Researcher: This site on a Yersinia tail fiber assembly protein is mostly helical, mixing small alanines and oily side chains with acidic ones. How does a binder cover the nonpolar surface while satisfying the charges beside it?

The target sequence is: MLIRPVSDNGEWTSPEDIEITKESLIAAANAEKTSLMSHESDMNGALSDEIEGLEDNNDAVPDKLRTDLKAWKQYRVKVKNVDVSLAPDIEWSVAPA

The starting minibinder, 76 residues long, is: SLSYKEAIRYLIQIAVRIMAIKVETPEQAEKLEELKEIADGDISKGTEEKLENIFKAFPDLGGILDAIKKLFKKLS

Predicted complex (target, then binder):
């Protein structure tokens, strides 16, 4: 990797700017991870509460609710394990539909 | 190596994905669509002003906007 100034068109990053830029990319990736975890937690909680409510009333629980909850729990594990220090080379799991 | 324009685009793309999770209002949906267009387009000096206006609808992302603005100073 060549480390040198290149003017005006944004085609280079100085050694000092490489470190600052990397820190910014990691911070942004961490914000995305946090947002995904919060969203997963909301979906997991809502699905768990709905299933529990049906069971407490002795109502049938649709299979889709159980399948969706399982998918969101699996998604939680995958997102939790994302290493944001790898930014910008991060592979995000696809959230359940 | 990562250029300043590529770093800006990456940060914009992250912001698009976070905004998609957080969008709640029609105004936010409009701003999200504007940001998607910027993410796909040419990044220029006029882009920064548009980004400041867009990010007003999503104040939690101020840190990402600050990082983008710092990188724009390197382009000028």

Modeller: It begins by laying helix 1 along the site, with support from helix 4. Every structure and outcome here is a computed prediction, and none is confirmed by experiment.

Researcher: What does L2M do in the binder's opening loop?

Modeller: It scores above the start and becomes the current lead. Leu2 offers a backbone hydrogen bond to target Thr13, whereas Met2 packs against target Leu25 and Pro88. Its longer, flexible side chain probably reaches that nonpolar patch more easily.

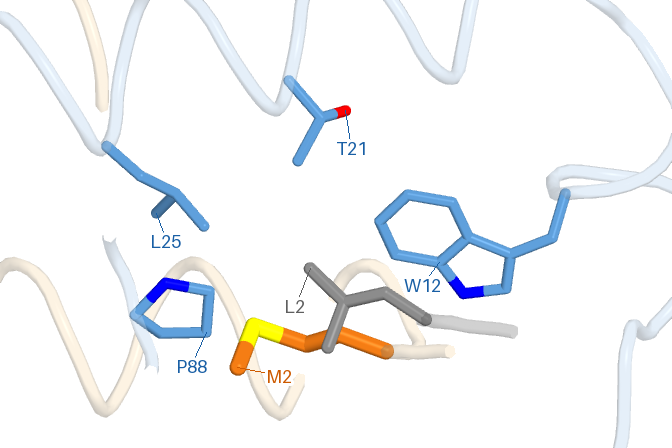
L2M is shown near target Trp12, Thr21, Leu25 and Pro88, with the old side chain gray, the new one orange and target residues blue. Each close-up shows one of several predicted models, with close polar atoms joined by dashes; the text goes by what most predictions agree on, which may be fewer bonds.

Researcher: How about Y10F/R17F/I21L, all in helix 1?

Modeller: That is a large predicted loss. In the lead, Tyr10 rests on target Leu25 and Pro88, Arg17 forms a salt bridge with target Glu32, and Ile21 meets target Ser35, Leu36 and His39. The mutant has no reliable placement. Phenylalanine cannot form that salt bridge, but this mutant alone cannot assign blame.

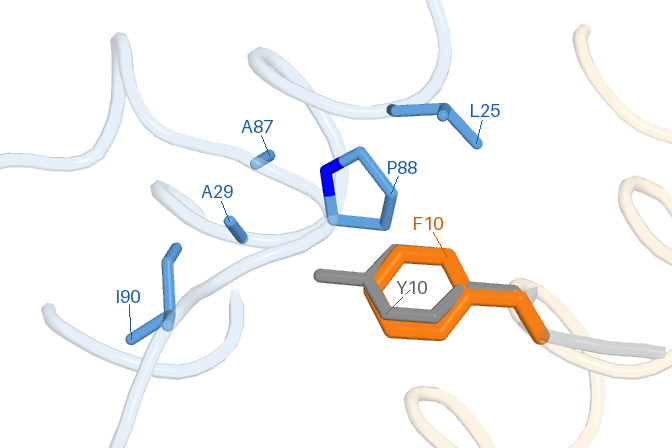
Y10F is overlaid on the earlier pose, near target Leu25, Ala29, Ala87, Pro88 and Ile90.

Researcher: And R17K alone?

Modeller: It scores far below the lead. Lys17 still packs against target Glu32 and forms the salt bridge, so the contacts don't explain the drop. Arginine's broad, flat guanidinium group may offer a hydrogen-bonding geometry that lysine cannot match.

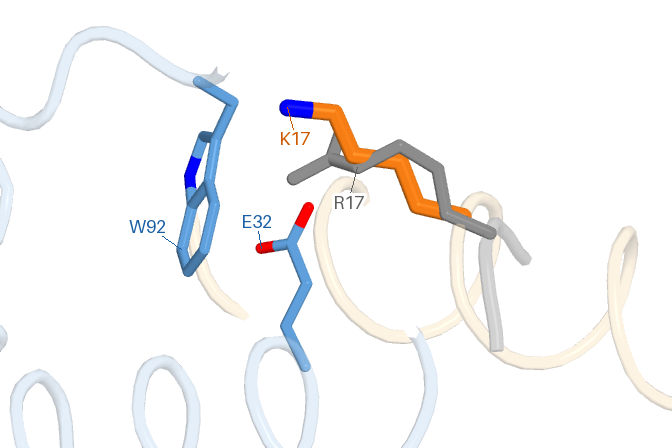
R17K is shown with target Glu32 and Trp92.

Researcher: What about Y10R/I18F?

Modeller: The pair is expected to hurt badly, and the docking becomes uncertain. Arg10 would bring charge to the target's nonpolar Leu25 and Pro88. Phe18 would put a ring where Ile18 fits against target Ala31, Glu32 and Ser35. Either could be responsible.

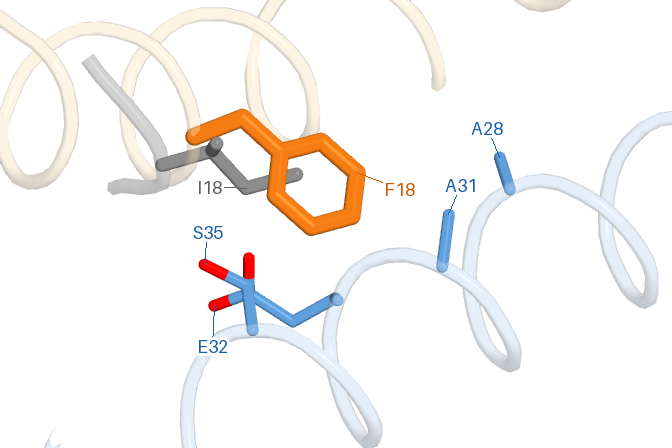
I18F is shown with target Ala28, Ala31, Glu32 and Ser35.

Researcher: What happens with Y10F/I21L?

Modeller: This is a predicted gain, and both mutations enter the lead. Phe10, lacking tyrosine's hydroxyl, keeps target Leu25 and Pro88 and adds Ala87, while Leu21 retains the partners of Ile21. Binder Lys5 also picks up target Glu11, and binder Ile14 picks up Ala29. The two mutations share the credit. Since the earlier triple differs only by R17F, that substitution accounts for its loss in this background.

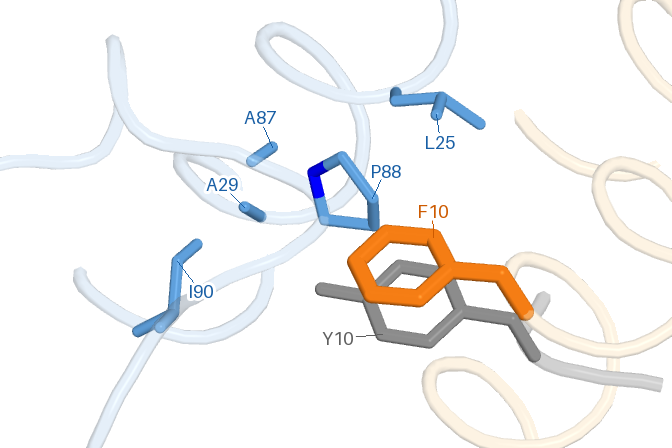
Y10F is shown with target Leu25, Ala29, Ala87, Pro88 and Ile90.

Researcher: Over on helix 4, how does K74Y fare?

Modeller: It is computed to be unfavorable. Tyr74 still touches target Asp17, but a neutral hydrogen bond replaces the salt bridge of Lys74. Binder Lys5 leaves target Glu11, and the lead's backbone hydrogen bond from Met2 to target Thr13 disappears. This acidic spot seems to prefer a positive partner.

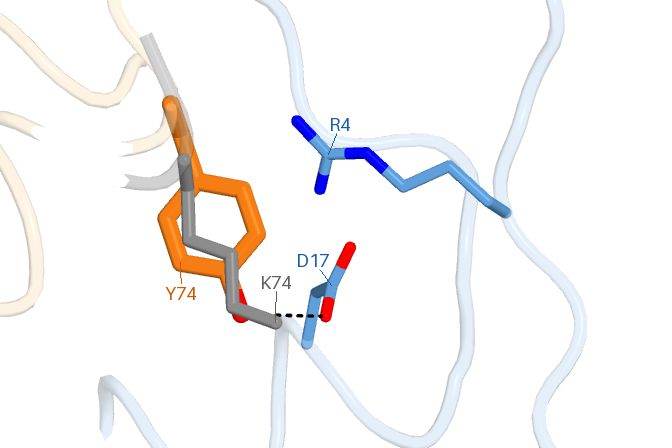
K74Y is shown with target Arg4 and Asp17.

Researcher: And L21V?

Modeller: The mutant scores far below the lead, with no dependable binding arrangement. Leu21 reaches target Ser35, Leu36 and His39, as isoleucine does. Valine is a carbon smaller and may be too short to support this end of the interface.

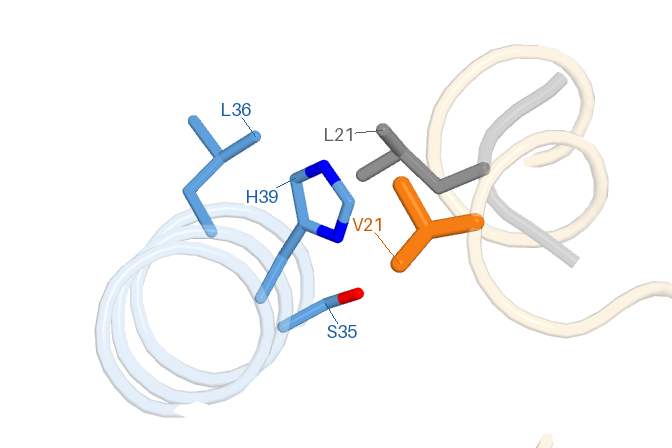
L21V is shown with target Ser35, Leu36 and His39.

Researcher: What comes of K5S/R17Q/L75S?

Modeller: Together they are predicted to be very harmful, leaving the binder's position unresolved. In the lead, Lys5 packs against target Glu11 and Leu75 only grazes it. Serines shorten both side chains, and neutral Gln17 cannot form a salt bridge with target Glu32. Losing arginine fits the earlier results, though its effect isn't isolated here.

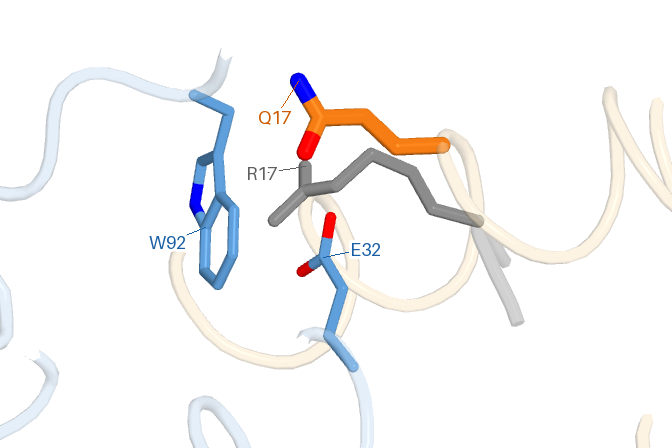
R17Q is shown with target Glu32 and Trp92.

Researcher: How does S1N/Y4S/I14K compare?

Modeller: It brings a large predicted loss and no trustworthy complex. Binder Ser1 hardly meets the target, but Tyr4 covers target Trp12, Thr13 and Asp17, hydrogen bonding to the aspartate, and Ile14 lies over target Ala28 and Ala29. Serine gives up most of tyrosine's surface, while lysine would press a charge against methyl groups. Both are plausible causes.

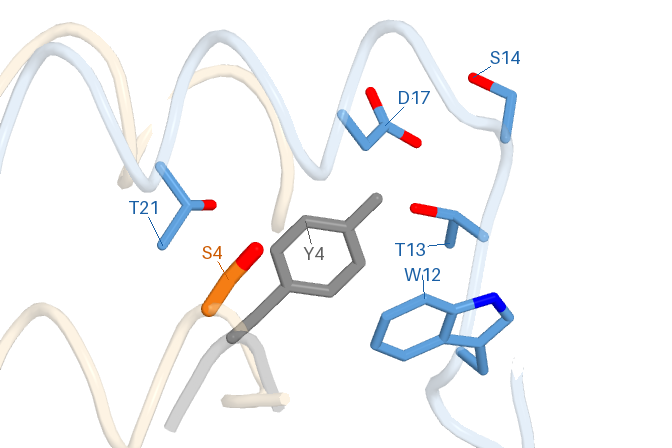
Y4S is shown with target Trp12, Thr13, Ser14, Asp17 and Thr21.

Researcher: What about A7I/F10H/K74Q?

Modeller: This combination is computed to be strongly unfavorable. Ile7 packs against target Thr21 and Leu25, which Ala7 only brushes. However, the more polar His10 loses target Ala87 and Pro88 and scarcely reaches Leu25, while Gln74 gives up the salt bridge to target Asp17. The binder shifts, and its Met2 loses target Thr13 and Leu25. The added packing apparently cannot offset those losses.

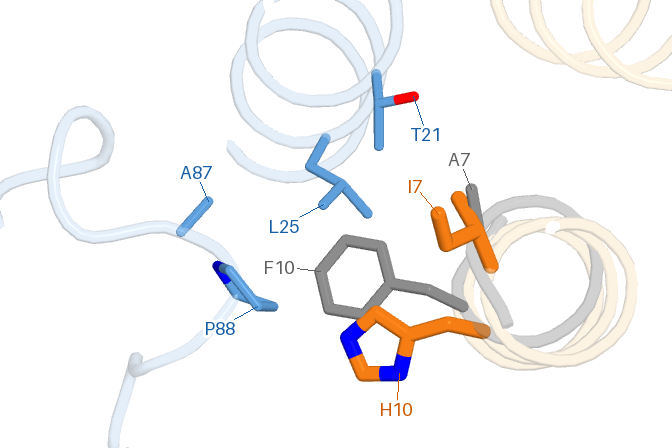
F10H and A7I are shown with target Thr21, Leu25, Ala87 and Pro88.

Researcher: And Y4L/G63V/K74R?

Modeller: It scores above the lead and takes its place. Arg74 extends the Asp17 salt bridge to target Glu16 as well, and packs against target Ile20. Leu4 keeps only the packing on Asp17, and Val63 lightly touches target Ala27 and Ala31, where glycine has no steady contact. The binder shifts, releasing target Glu11 and Thr13, while its Leu11, Ile14 and Ile64 gain target Ser24, Glu32 and Ala31, respectively. Arginine's reach across neighboring acids is an appealing explanation, but no mutation is isolated.

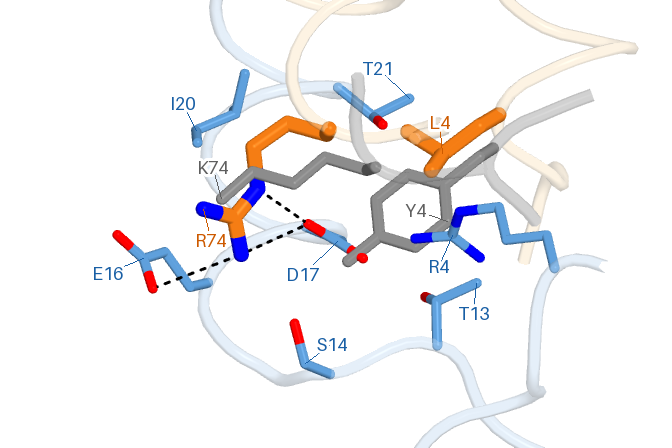
Y4L and K74R are shown with target Arg4, Thr13, Ser14, Glu16, Asp17, Ile20 and Thr21.

Researcher: What does I18Y do?

Modeller: It is expected to hurt greatly, and no convincing placement emerges. Ile18 sits against the target helix at Ala31, Glu32 and Ser35. A bulky ring probably has too little room there, which would also fit the earlier mutant containing Phe18.

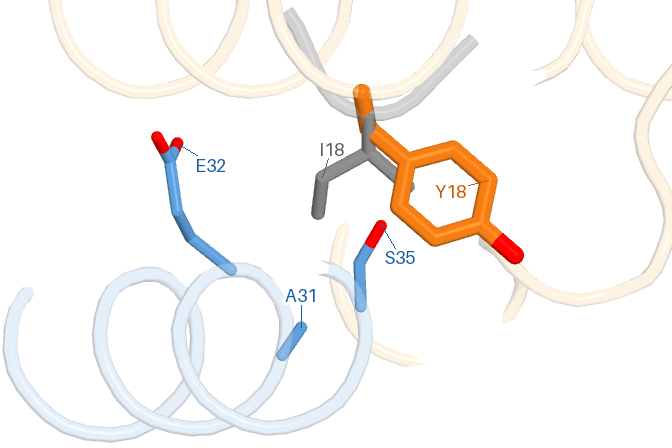
I18Y is shown with target Ala31, Glu32 and Ser35.

Researcher: How about L4R/A7M/I14V?

Modeller: That mutant falls far below the lead in score. Arg4 trades target Asp17 for Trp12, Met7 packs against target Trp12 and Thr21, and the smaller Val14 keeps target Ala28 and Glu32. Meanwhile, binder Met2, Leu11 and Leu71 lose target Leu25, Ser24 and Ile20, respectively. New contacts near the edge may come at the expense of central packing, though no single cause stands out.

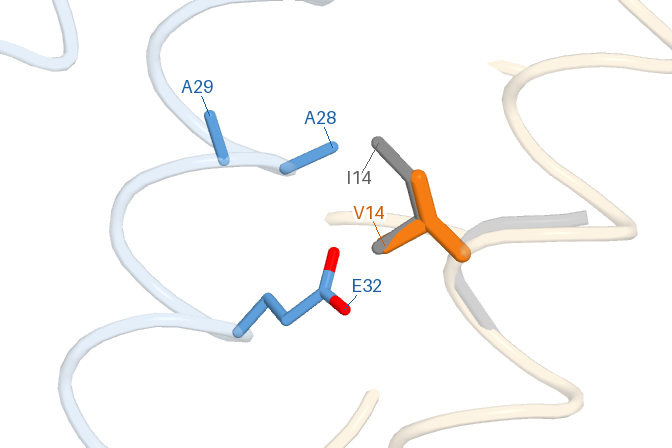
I14V is shown with target Ala28, Ala29 and Glu32.

Researcher: And L4E/A67L?

Modeller: The pair gives a predicted loss. Glu4 puts a negative charge beside target Asp17, where Leu4 simply packs. Leu67 extends alanine's contact with target Ser24 to Ala27 and Ala28, but binder Leu11, Ile64 and Leu71 lose target Ser24, Ala28 and Ile20, respectively. Repulsion, crowding or both could be at work.

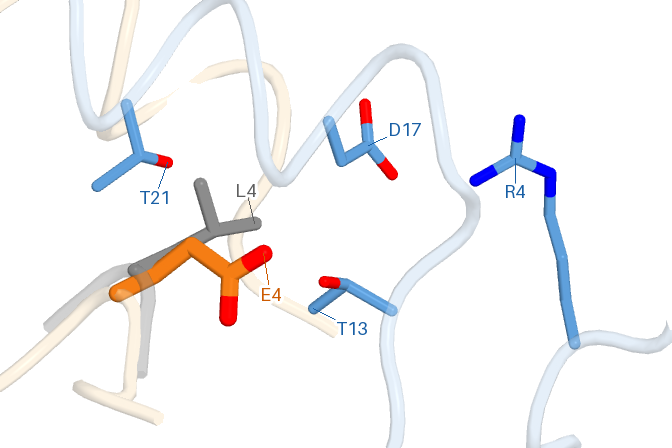
L4E is shown with target Arg4, Thr13, Asp17 and Thr21.

Researcher: What happens with R17K/V63M/R74E?

Modeller: It is predicted to be severely harmful, with the binding geometry left in doubt. Glu74 would face target Glu16 and Asp17 with a like charge in place of arginine's salt bridges. Lys17 repeats a mutation that scores poorly alone, and Met63 enlarges a side chain that only skims the target. Their individual effects cannot be separated.

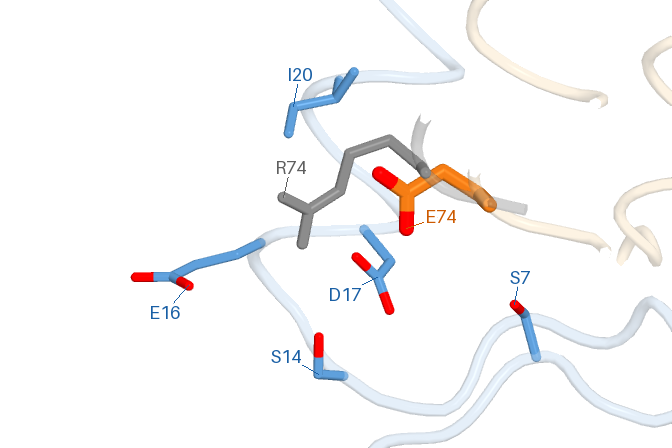
R74E is shown with target Ser7, Ser14, Glu16, Asp17 and Ile20.

Researcher: And I18V?

Modeller: It is predicted to be harmless, scoring about level with the lead, which keeps Ile18. Val18 holds on to target Glu32 but loses Ala31 and Ser35, and binder Ile64 loses target Ala28. This position seems to tolerate a smaller aliphatic side chain much better than a ring.

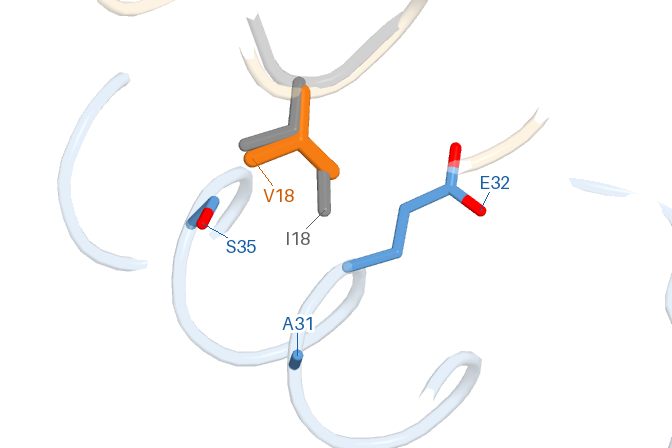
I18V is shown with target Ala31, Glu32 and Ser35.

Researcher: Which design comes out best overall?

Modeller: The one carrying L2M/Y4L/Y10F/I21L/G63V/K74R, which scores far above the start and has a confidently predicted interface.

Its sequence is: SMSLKEAIRFLIQIAVRIMALKVETPEQAEKLEELKEIADGDISKGTEEKLENIFKAFPDLGVILDAIKKLFKRLS

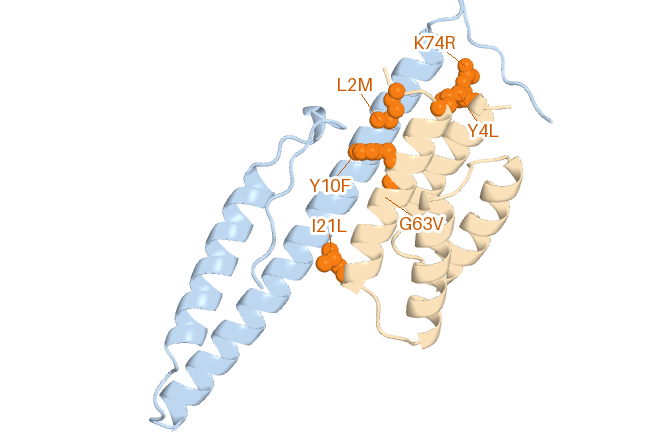
The final complex is shown with the target pale blue, the binder pale orange and side chains that differ from the start as orange spheres.

Researcher: So what does this target want from a binder?

Modeller: The predictions favor nonpolar packing along the target helix, with positive partners for its acids. Binder Met2 and Phe10 cover target Leu25 and Pro88. Binder Leu11, Ile14, Ile64, Ala67 and Leu71 cover the stretch from target Ile20 to Glu32. Binder position 18 suits isoleucine or valine, while position 21, near target Ser35 and His39, suits leucine or isoleucine.

For charge, they favor arginine specifically at binder position 17, opposite target Glu32, and a positive side chain at 74, where arginine reaches target Glu16 and Asp17.

They disfavor lysine or phenylalanine at binder position 17, and tyrosine at 18 or 74, as well as valine at 21. With less certainty, because the evidence comes from combined mutations, they also argue against acids at binder positions 4 and 74, histidine or arginine at 10, lysine at 14, and added bulk at 7 or 67 that disturbs neighboring packing.